Shaping a nanobody against an XRE family regulator

The site on this XRE family transcriptional regulator from Lachnospiraceae posed a problem of mixed chemistry. Along its first helix and the flanking loops, greasy side chains lay among charged ones, so a binder had to cover nonpolar surface without leaving charges cut off from both water and a partner.

The target sequence was: MVGKMPEFKDMLKYFRIKEGLSQSELAEKLGMSASRISMYEVGKREPDFESEEKIADFFNTDLNTLRGRDVETNSNKISDPDIRRIQRAREKMSEQEKSKMMKILEASFDDYFGDDFIDEDND

The starting nanobody, numbered sequentially rather than by an antibody scheme, was: EVQLVESGGGLVQAGGSLRLSCAASGFTISTFISTWYRQAPGKEREWVAAILEDGGTRYADSVKGRFTISRDNSKNTVYLQMNSLKPEDTAVYYCNVPGITGGRYFEDYWGQGTQVTVSS

The two are predicted to dock like this:
């Protein structure tokens, strides 16, 4: 069996099935028609950028993964929806803005941003 | 060679049960999501059930509580136990492996389909 690069249509089907949704159920949850989801999965229609972002957010994944490009296949993929939202916001930020965000978080939640947790080596 | 071979279809009275089998060869079925689809005459093919790589199961609302998908890794086979069958369950049932694991696409595989007919 020879692996190929998946396309958006393939990834959409994959994620839909992993969530246990019919095309109609997915369409309802995304606020789209079932026909539109069907056309995406057969490759007859491409989503616009906003639709693609909405789909990625629903499945808690990023656009590169949804497009089948250099997908993250390991355990370090972030799955918490709030962390995903923060990550995407940071991608739009300058380095100065990122630094400011971290200063605010560290000042507000300093108990949680320590550099060390001494028992991380405990099995 | 990759193959999916379905069996277990037939004619059954309403309220009855059938178990469909999908035997895989040429690959390890637990590496992928396995699914069942069905297509009634004049209707579009619809998703019915899935069993995930980790063994988690998913069901369409129309079959929840009546159908059970399972996998026997030692036989490389996926099953669909169909209970409390209704005439509206009449369809050709297809085994499908979407062919994506670990972010790679290998090929979307389908069985030939097996007819399930539920008489009233």
């Amino acid at each position: 069996m020879v692996g190929k690069m998946p396309e958006f249509k393939d990834m959409l089907k994959y994620f839909r099935i992993k969530e246990g949704l019919s095309q109609s159920e997915l369409a309802e949850k995304l606020g789209m028609s079932a026909s539109r989801i069907s056309m995406y999965e057969v490759g007859k229609r491409e989503p616009d950028f906003e639709s693609e972002e909405k789909i990625a957010d629903f499945f808690n994944t990023d656009l590169n993964t949804l497009r089948g490009r250099d997908v993250e296949t390991n355990s370090n993929k972030i799955s918490d929806p709030d962390i995903r939202r923060i990550q995407r916001a940071r991608e739009k930020m300058s380095e100065q803005e990122k630094s400011k965000m971290m200063k605010i978080l560290e000042a507000s939640f300093d108990d949680y941003f320590g550099d060390d947790f001494i028992d991380e080596d405990n099995d | 060679e990759v193959q999916l071979v379905e069996s277990g279809g037939g004619l059954v009275q309403a309220g009855g049960s059938l178990r469909l089998s999908c035997a895989a060869s040429g690959f390890t079925i637990s590496t992928f999501i396995s699914t069942w689809y069905r297509q009634a005459p004049g209707k579009e093919r619809e998703w019915v059930a899935a069993i995930l790589e980790d063994g988690g199961t998913r069901y369409a609302d129309s079959v929840k509580g009546r159908f059970t998908i399972s996998r026997d890794n030692s036989k490389n086979t996926v099953y669909l136990q169909m209970n409390s069958l209704k005439p509206e369950d009449t369809a050709v049932y297809y085994c499908n492996v979407p062919g994506i694991t670990g972010g790679r696409y290998f090929e979307d595989y389908w069985g030939q389909g097996t007819q399930v007919t539920v008489s009233s």

All structures and outcomes were computed, not measured: each change in binding reflects how a structure prediction model scored that variant's interface. Each round mutated the best design so far, called the parent. Mutations always belong to the binder, whose variable loops are CDR1, CDR2 and CDR3.

Round 1 made Glu53Leu in CDR2, where the glutamate grazed target Tyr14. The variant scored below the parent, and the model could not place it reliably. Leucine may have been a poor substitute for a polar group at the rim of the interface.

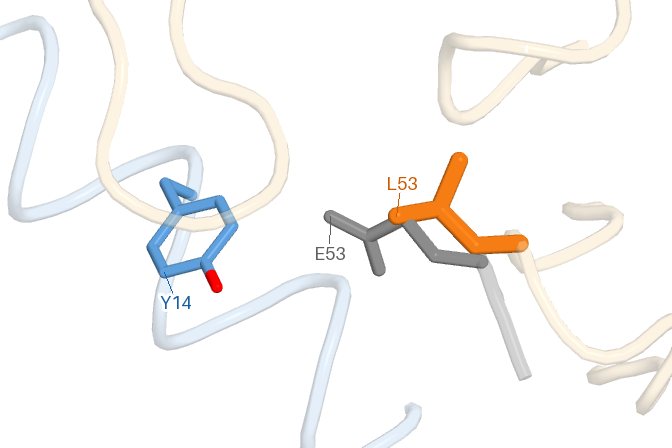
Glu53Leu is shown near target Tyr14, with the old side chain gray, the new one orange and target residues blue. Each close-up shows one of several predicted models, with close polar atoms joined by dashes; the text goes by what most predictions agree on, which may be fewer bonds.

Round 2 paired Leu52Phe in CDR2 with Arg104Leu in CDR3. The old residues lightly touched target Lys18 and Lys4, respectively. This pair scored below the parent and gave no dependable binding geometry, leaving both the cause and the responsible mutation unclear.

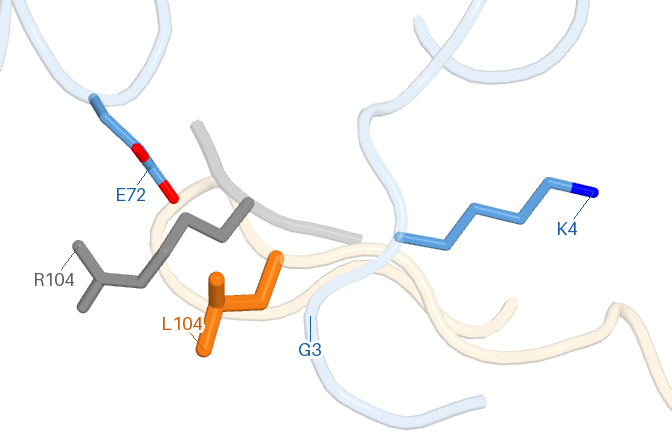
Arg104Leu is shown with target Gly3, Lys4 and Glu72.

Round 3 combined Tyr59Asp in CDR2 with Gly102Arg in CDR3. The tyrosine brushed target Gly20, while the glycine had no lasting contact. The score was about level with the parent, which was retained. Neither new residue engaged the target steadily, so both charges probably stayed in water.

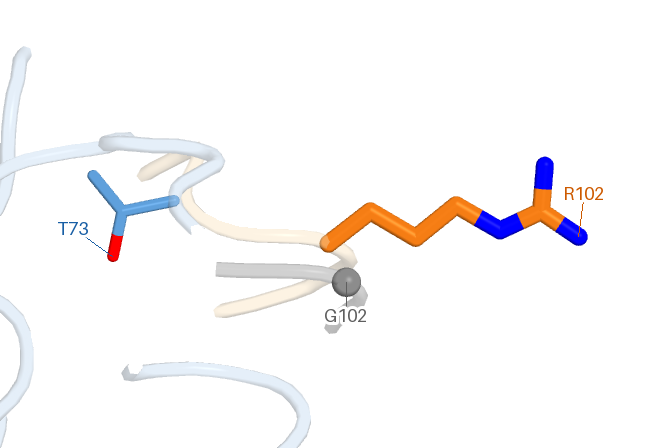
Gly102Arg is shown with target Thr73.

Round 4 made Ile100Leu and Glu107Val, both in CDR3. The isoleucine rested against target Asp10, Met11 and Tyr14, and the glutamate had no regular partner. Scoring above the parent, this variant replaced it. Leu100 lay against target Pro6, Met11 and Tyr14, Val107 skimmed Val2 and Gly3, and binder Thr101 gained contact with target Met1. Leucine branches farther from the backbone than isoleucine and may have fitted better, but losing the glutamate's charge could equally have helped.

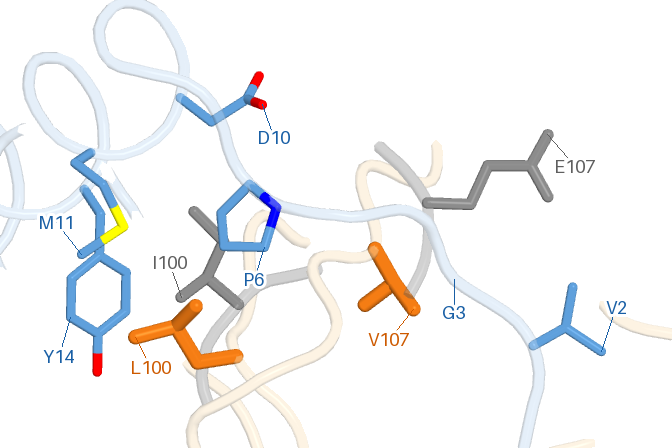
Ile100Leu and Glu107Val are shown with target Val2, Gly3, Pro6, Asp10, Met11 and Tyr14.

Round 5 introduced Asn96Ser and Val107Ser in CDR3. The asparagine hydrogen-bonded to target Lys13, and the valine skimmed Val2 and Gly3. The result scored below the parent. Neither serine held a contact, binder Tyr37 lost target Lys13 and Arg16, and binder Thr101 lost Met1. Serine was perhaps too small at one or both positions.

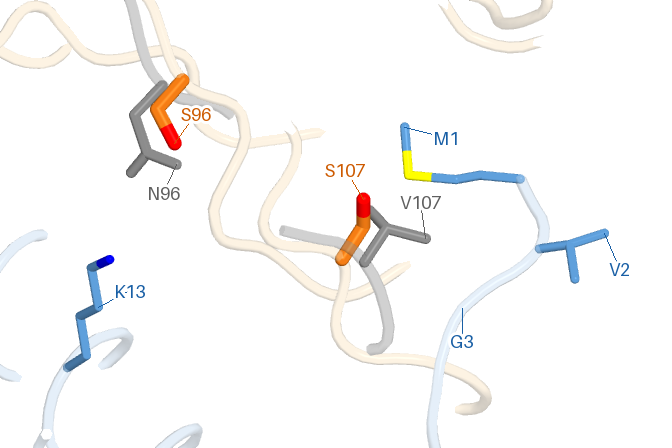
Asn96Ser and Val107Ser are shown with target Met1, Val2, Gly3 and Lys13.

Round 6 joined Ile33Thr in CDR1 with Phe106Gly in CDR3. The isoleucine leaned on target Tyr14 and Lys18. The phenylalanine covered target Pro6, Asp10 and Tyr14 and made the backbone hydrogen bond to Lys4 that binder Tyr105 had made at the start. The variant scored far below the parent and could not be docked with confidence. Both mutations removed nonpolar surface, and glycine may also have loosened the loop.

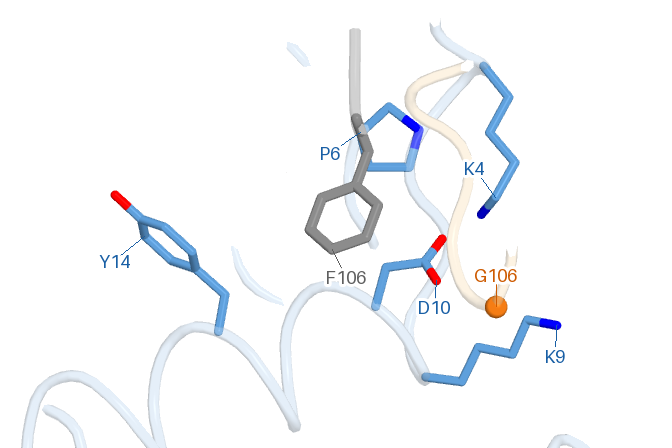
Phe106Gly is laid onto the parent's pose beside target Lys4, Pro6, Lys9, Asp10 and Tyr14.

Round 7 changed that same phenylalanine alone, with Phe106Arg. The score fell far below the parent's, and no reliable complex emerged. Although arginine might have paired with target Asp10, the patch apparently preferred a nonpolar cover.

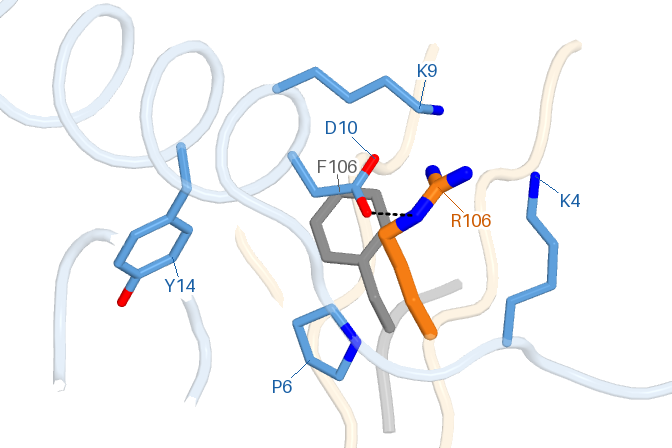
Phe106Arg is shown with target Lys4, Pro6, Lys9, Asp10 and Tyr14.

Round 8 made Asp108Leu in CDR3, where the aspartate formed a salt bridge with target Lys13. It scored far below the parent, with the binder's placement uncertain. Leucine probably left the lysine's positive charge without a counterpart.

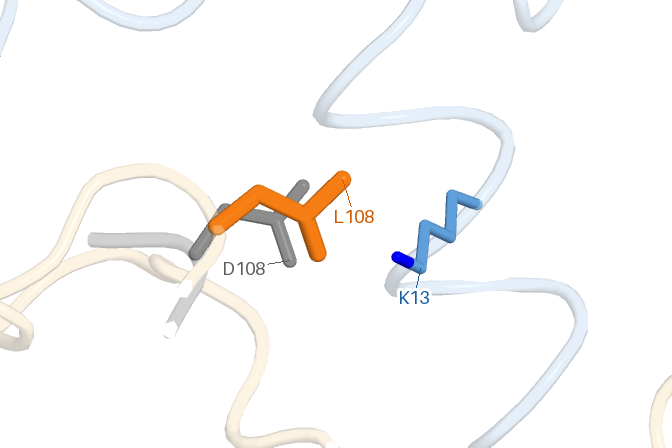
Asp108Leu is laid onto the parent's pose beside target Lys13.

Round 9 tested Leu100Thr at the contact with target Pro6, Met11 and Tyr14. This design scored far below the parent and had no trustworthy pose. Threonine is shorter and carries a hydroxyl, which likely suited those largely nonpolar neighbors poorly.

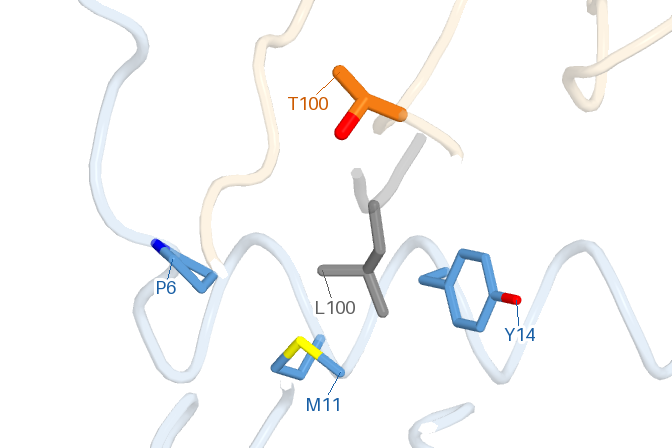
Leu100Thr is shown with target Pro6, Met11 and Tyr14.

Round 10 combined Leu100Ile and Phe106Ile, changing residues that both met target Pro6 and Tyr14. Together they scored far below the parent, and the model found no convincing arrangement. Both positions stayed hydrophobic, which suggested that shape mattered too, though the separate costs were unknown.

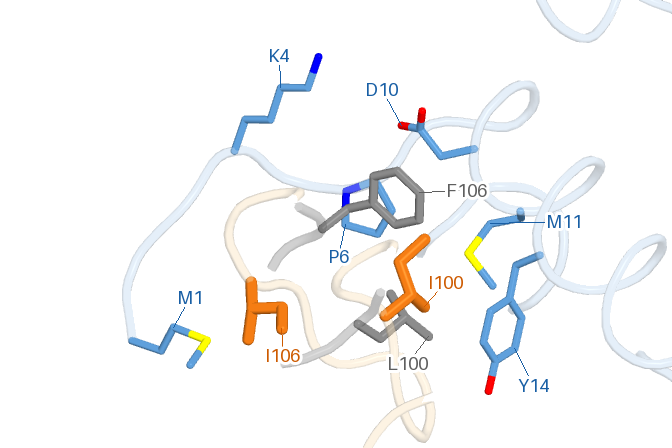
Leu100Ile and Phe106Ile are shown with target Met1, Lys4, Pro6, Asp10, Met11 and Tyr14.

Round 11 made Pro98Leu in CDR3, where the proline sat against target Lys13. The variant scored above the parent and was carried forward. Leu98 kept Lys13 and also reached target Tyr14 and Ile17, probably filling space along the helix that proline had left open. Binder Ile33 and Trp47 gained contact with Ile17, and binder Arg104 formed a salt bridge with target Glu72. In exchange, binder Thr35 lost Ile17, and binder Tyr37 lost Lys13 and Arg16.

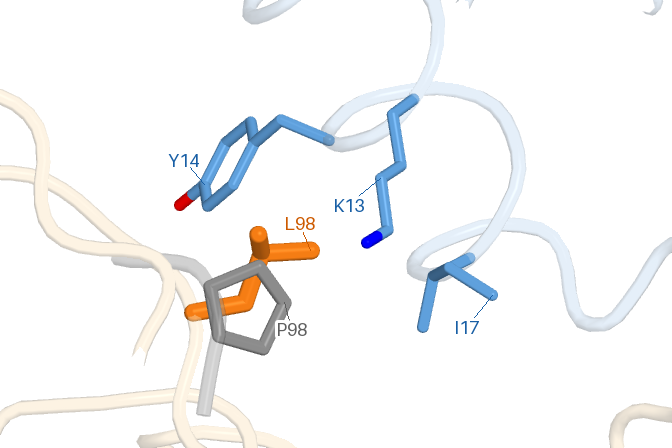
Pro98Leu is shown with target Lys13, Tyr14 and Ile17.

Round 12 tried Phe106Ile by itself, replacing the ring over target Pro6, Asp10 and Tyr14. It scored below the new parent. Isoleucine kept those partners and the backbone bond to Lys4, while binder Leu100 traded target Pro6 for Met11. These contacts did not clearly explain the drop, though a flat ring may have covered the patch more closely.

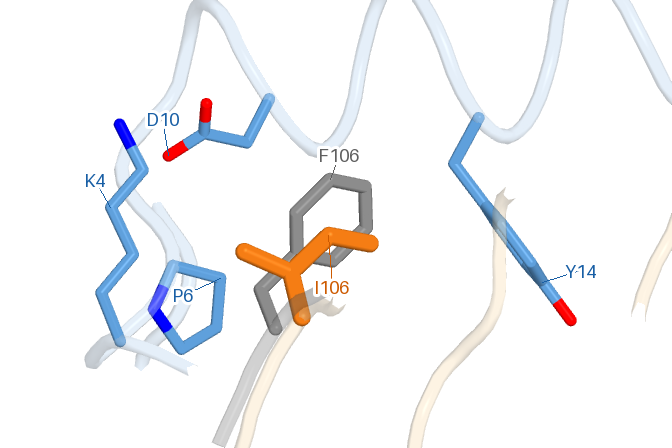
Phe106Ile is shown with target Lys4, Pro6, Asp10 and Tyr14.

Round 13 made Ile33Ser, where the isoleucine now pressed against target Tyr14, Ile17 and Lys18. The score landed far below the parent's. Serine only grazed Ile17 and Lys18, and binder Glu53 lost a hydrogen bond it had been making to Tyr14. The position seemed to need hydrocarbon bulk, which can rest against even a lysine along its carbon chain.

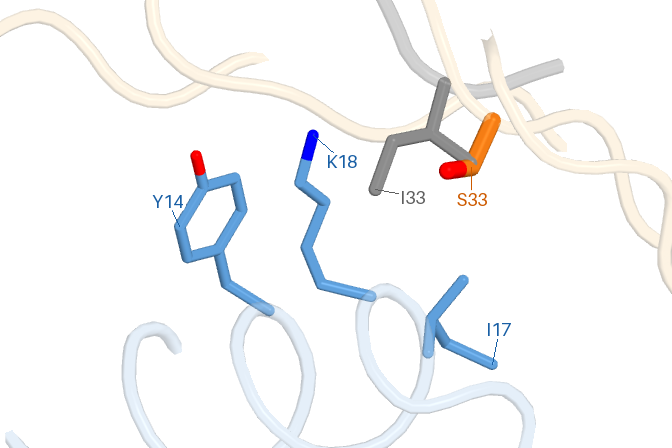
Ile33Ser is shown with target Tyr14, Ile17 and Lys18.

Round 14 tested Arg58Tyr in CDR2. The arginine hydrogen-bonded to the backbone of target Lys18 and lay along Glu19 and Gly20. The mutant scored below the parent. Tyrosine preserved the packing but not the hydrogen bond, a plausible cause, since arginine is well suited to exposed carbonyls at a helix end. The links from binder Glu53 to target Tyr14 and binder Arg104 to target Glu72 also disappeared.

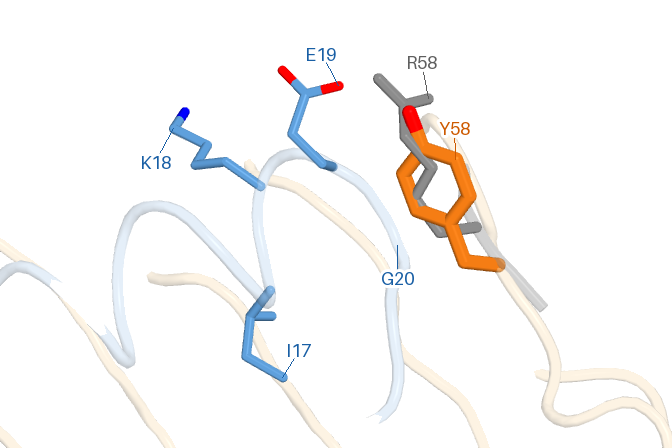
Arg58Tyr is shown with target Ile17, Lys18, Glu19 and Gly20.

Round 15 made Asn96Tyr, at an asparagine that no longer held a steady contact. This scored above the parent and took its place. Tyr96 both hydrogen-bonded to target Lys13 and lay against it, so its longer reach probably helped. Binder Thr35 and Tyr37 picked up target Ile17, and Tyr37 regained its bond to Arg16. Meanwhile binder Ile33 lost Ile17, and binder Glu53 and Phe106 lost their interactions with Tyr14.

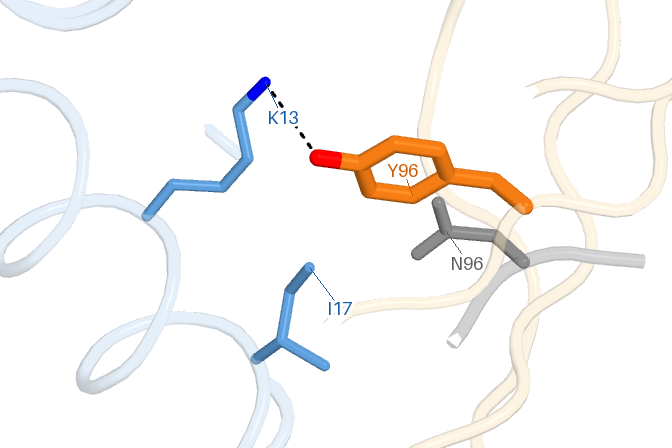
Asn96Tyr is shown with target Lys13 and Ile17.

Round 16 paired Gly103Ser with Phe106Ile in CDR3. The glycine brushed target Val71, and the phenylalanine covered Lys4, Pro6 and Asp10. The pair scored below the parent. Ser103 had no stable partner and Ile106 kept the ring's contacts, but binder Leu98 lost target Lys13 and Ile17. Either mutation might have shifted the loop.

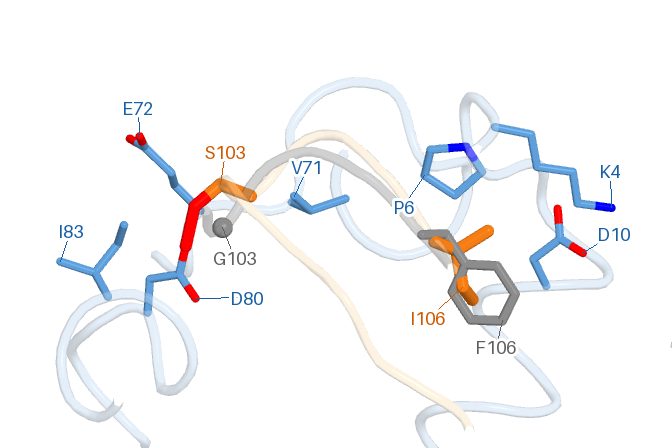
Gly103Ser and Phe106Ile are shown with the parent laid onto the new pose, near target Lys4, Pro6, Asp10 and Val71.

The best design came from round 15 and carried Asn96Tyr, Pro98Leu, Ile100Leu and Glu107Val. It scored far above the start, with a confidently predicted interface.

Its sequence was: EVQLVESGGGLVQAGGSLRLSCAASGFTISTFISTWYRQAPGKEREWVAAILEDGGTRYADSVKGRFTISRDNSKNTVYLQMNSLKPEDTAVYYCYVLGLTGGRYFVDYWGQGTQVTVSS

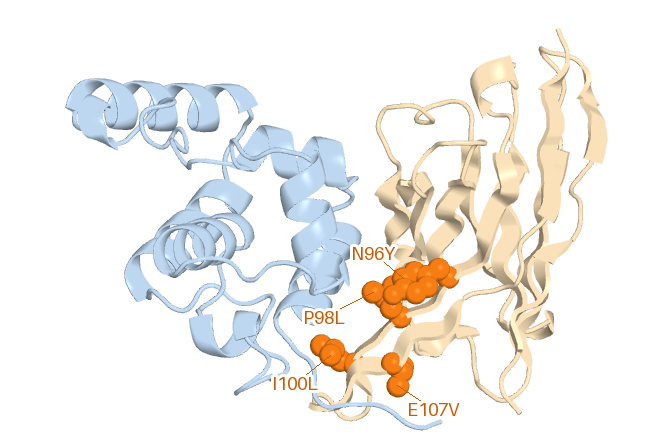
The final complex is shown with the target pale blue, the binder pale orange and side chains changed from the start as orange spheres.

Overall, the predictions favored well-shaped nonpolar side chains along the target's first helix and the loop before it. In the binder, that meant Leu98 against target Lys13, Tyr14 and Ile17; Leu100 against Pro6, Met11 and Tyr14; Ile33 against Tyr14 and Lys18; and an aromatic Phe106 over Pro6 and Asp10, with its backbone bonded to Lys4. The binder's framework residues Tyr37 and Trp47 extended the interface but were never varied.

Around this core, the predictions favored specific polar partners: binder Tyr96 for target Lys13 and binder Arg58 for the backbone of Lys18. Binder Asp108 also appeared worth keeping, although its salt bridge was not among the final contacts. They disfavored small polar residues at binder positions 33 and 100, arginine or isoleucine at 106, and leucine in place of the acids at 53 and 108.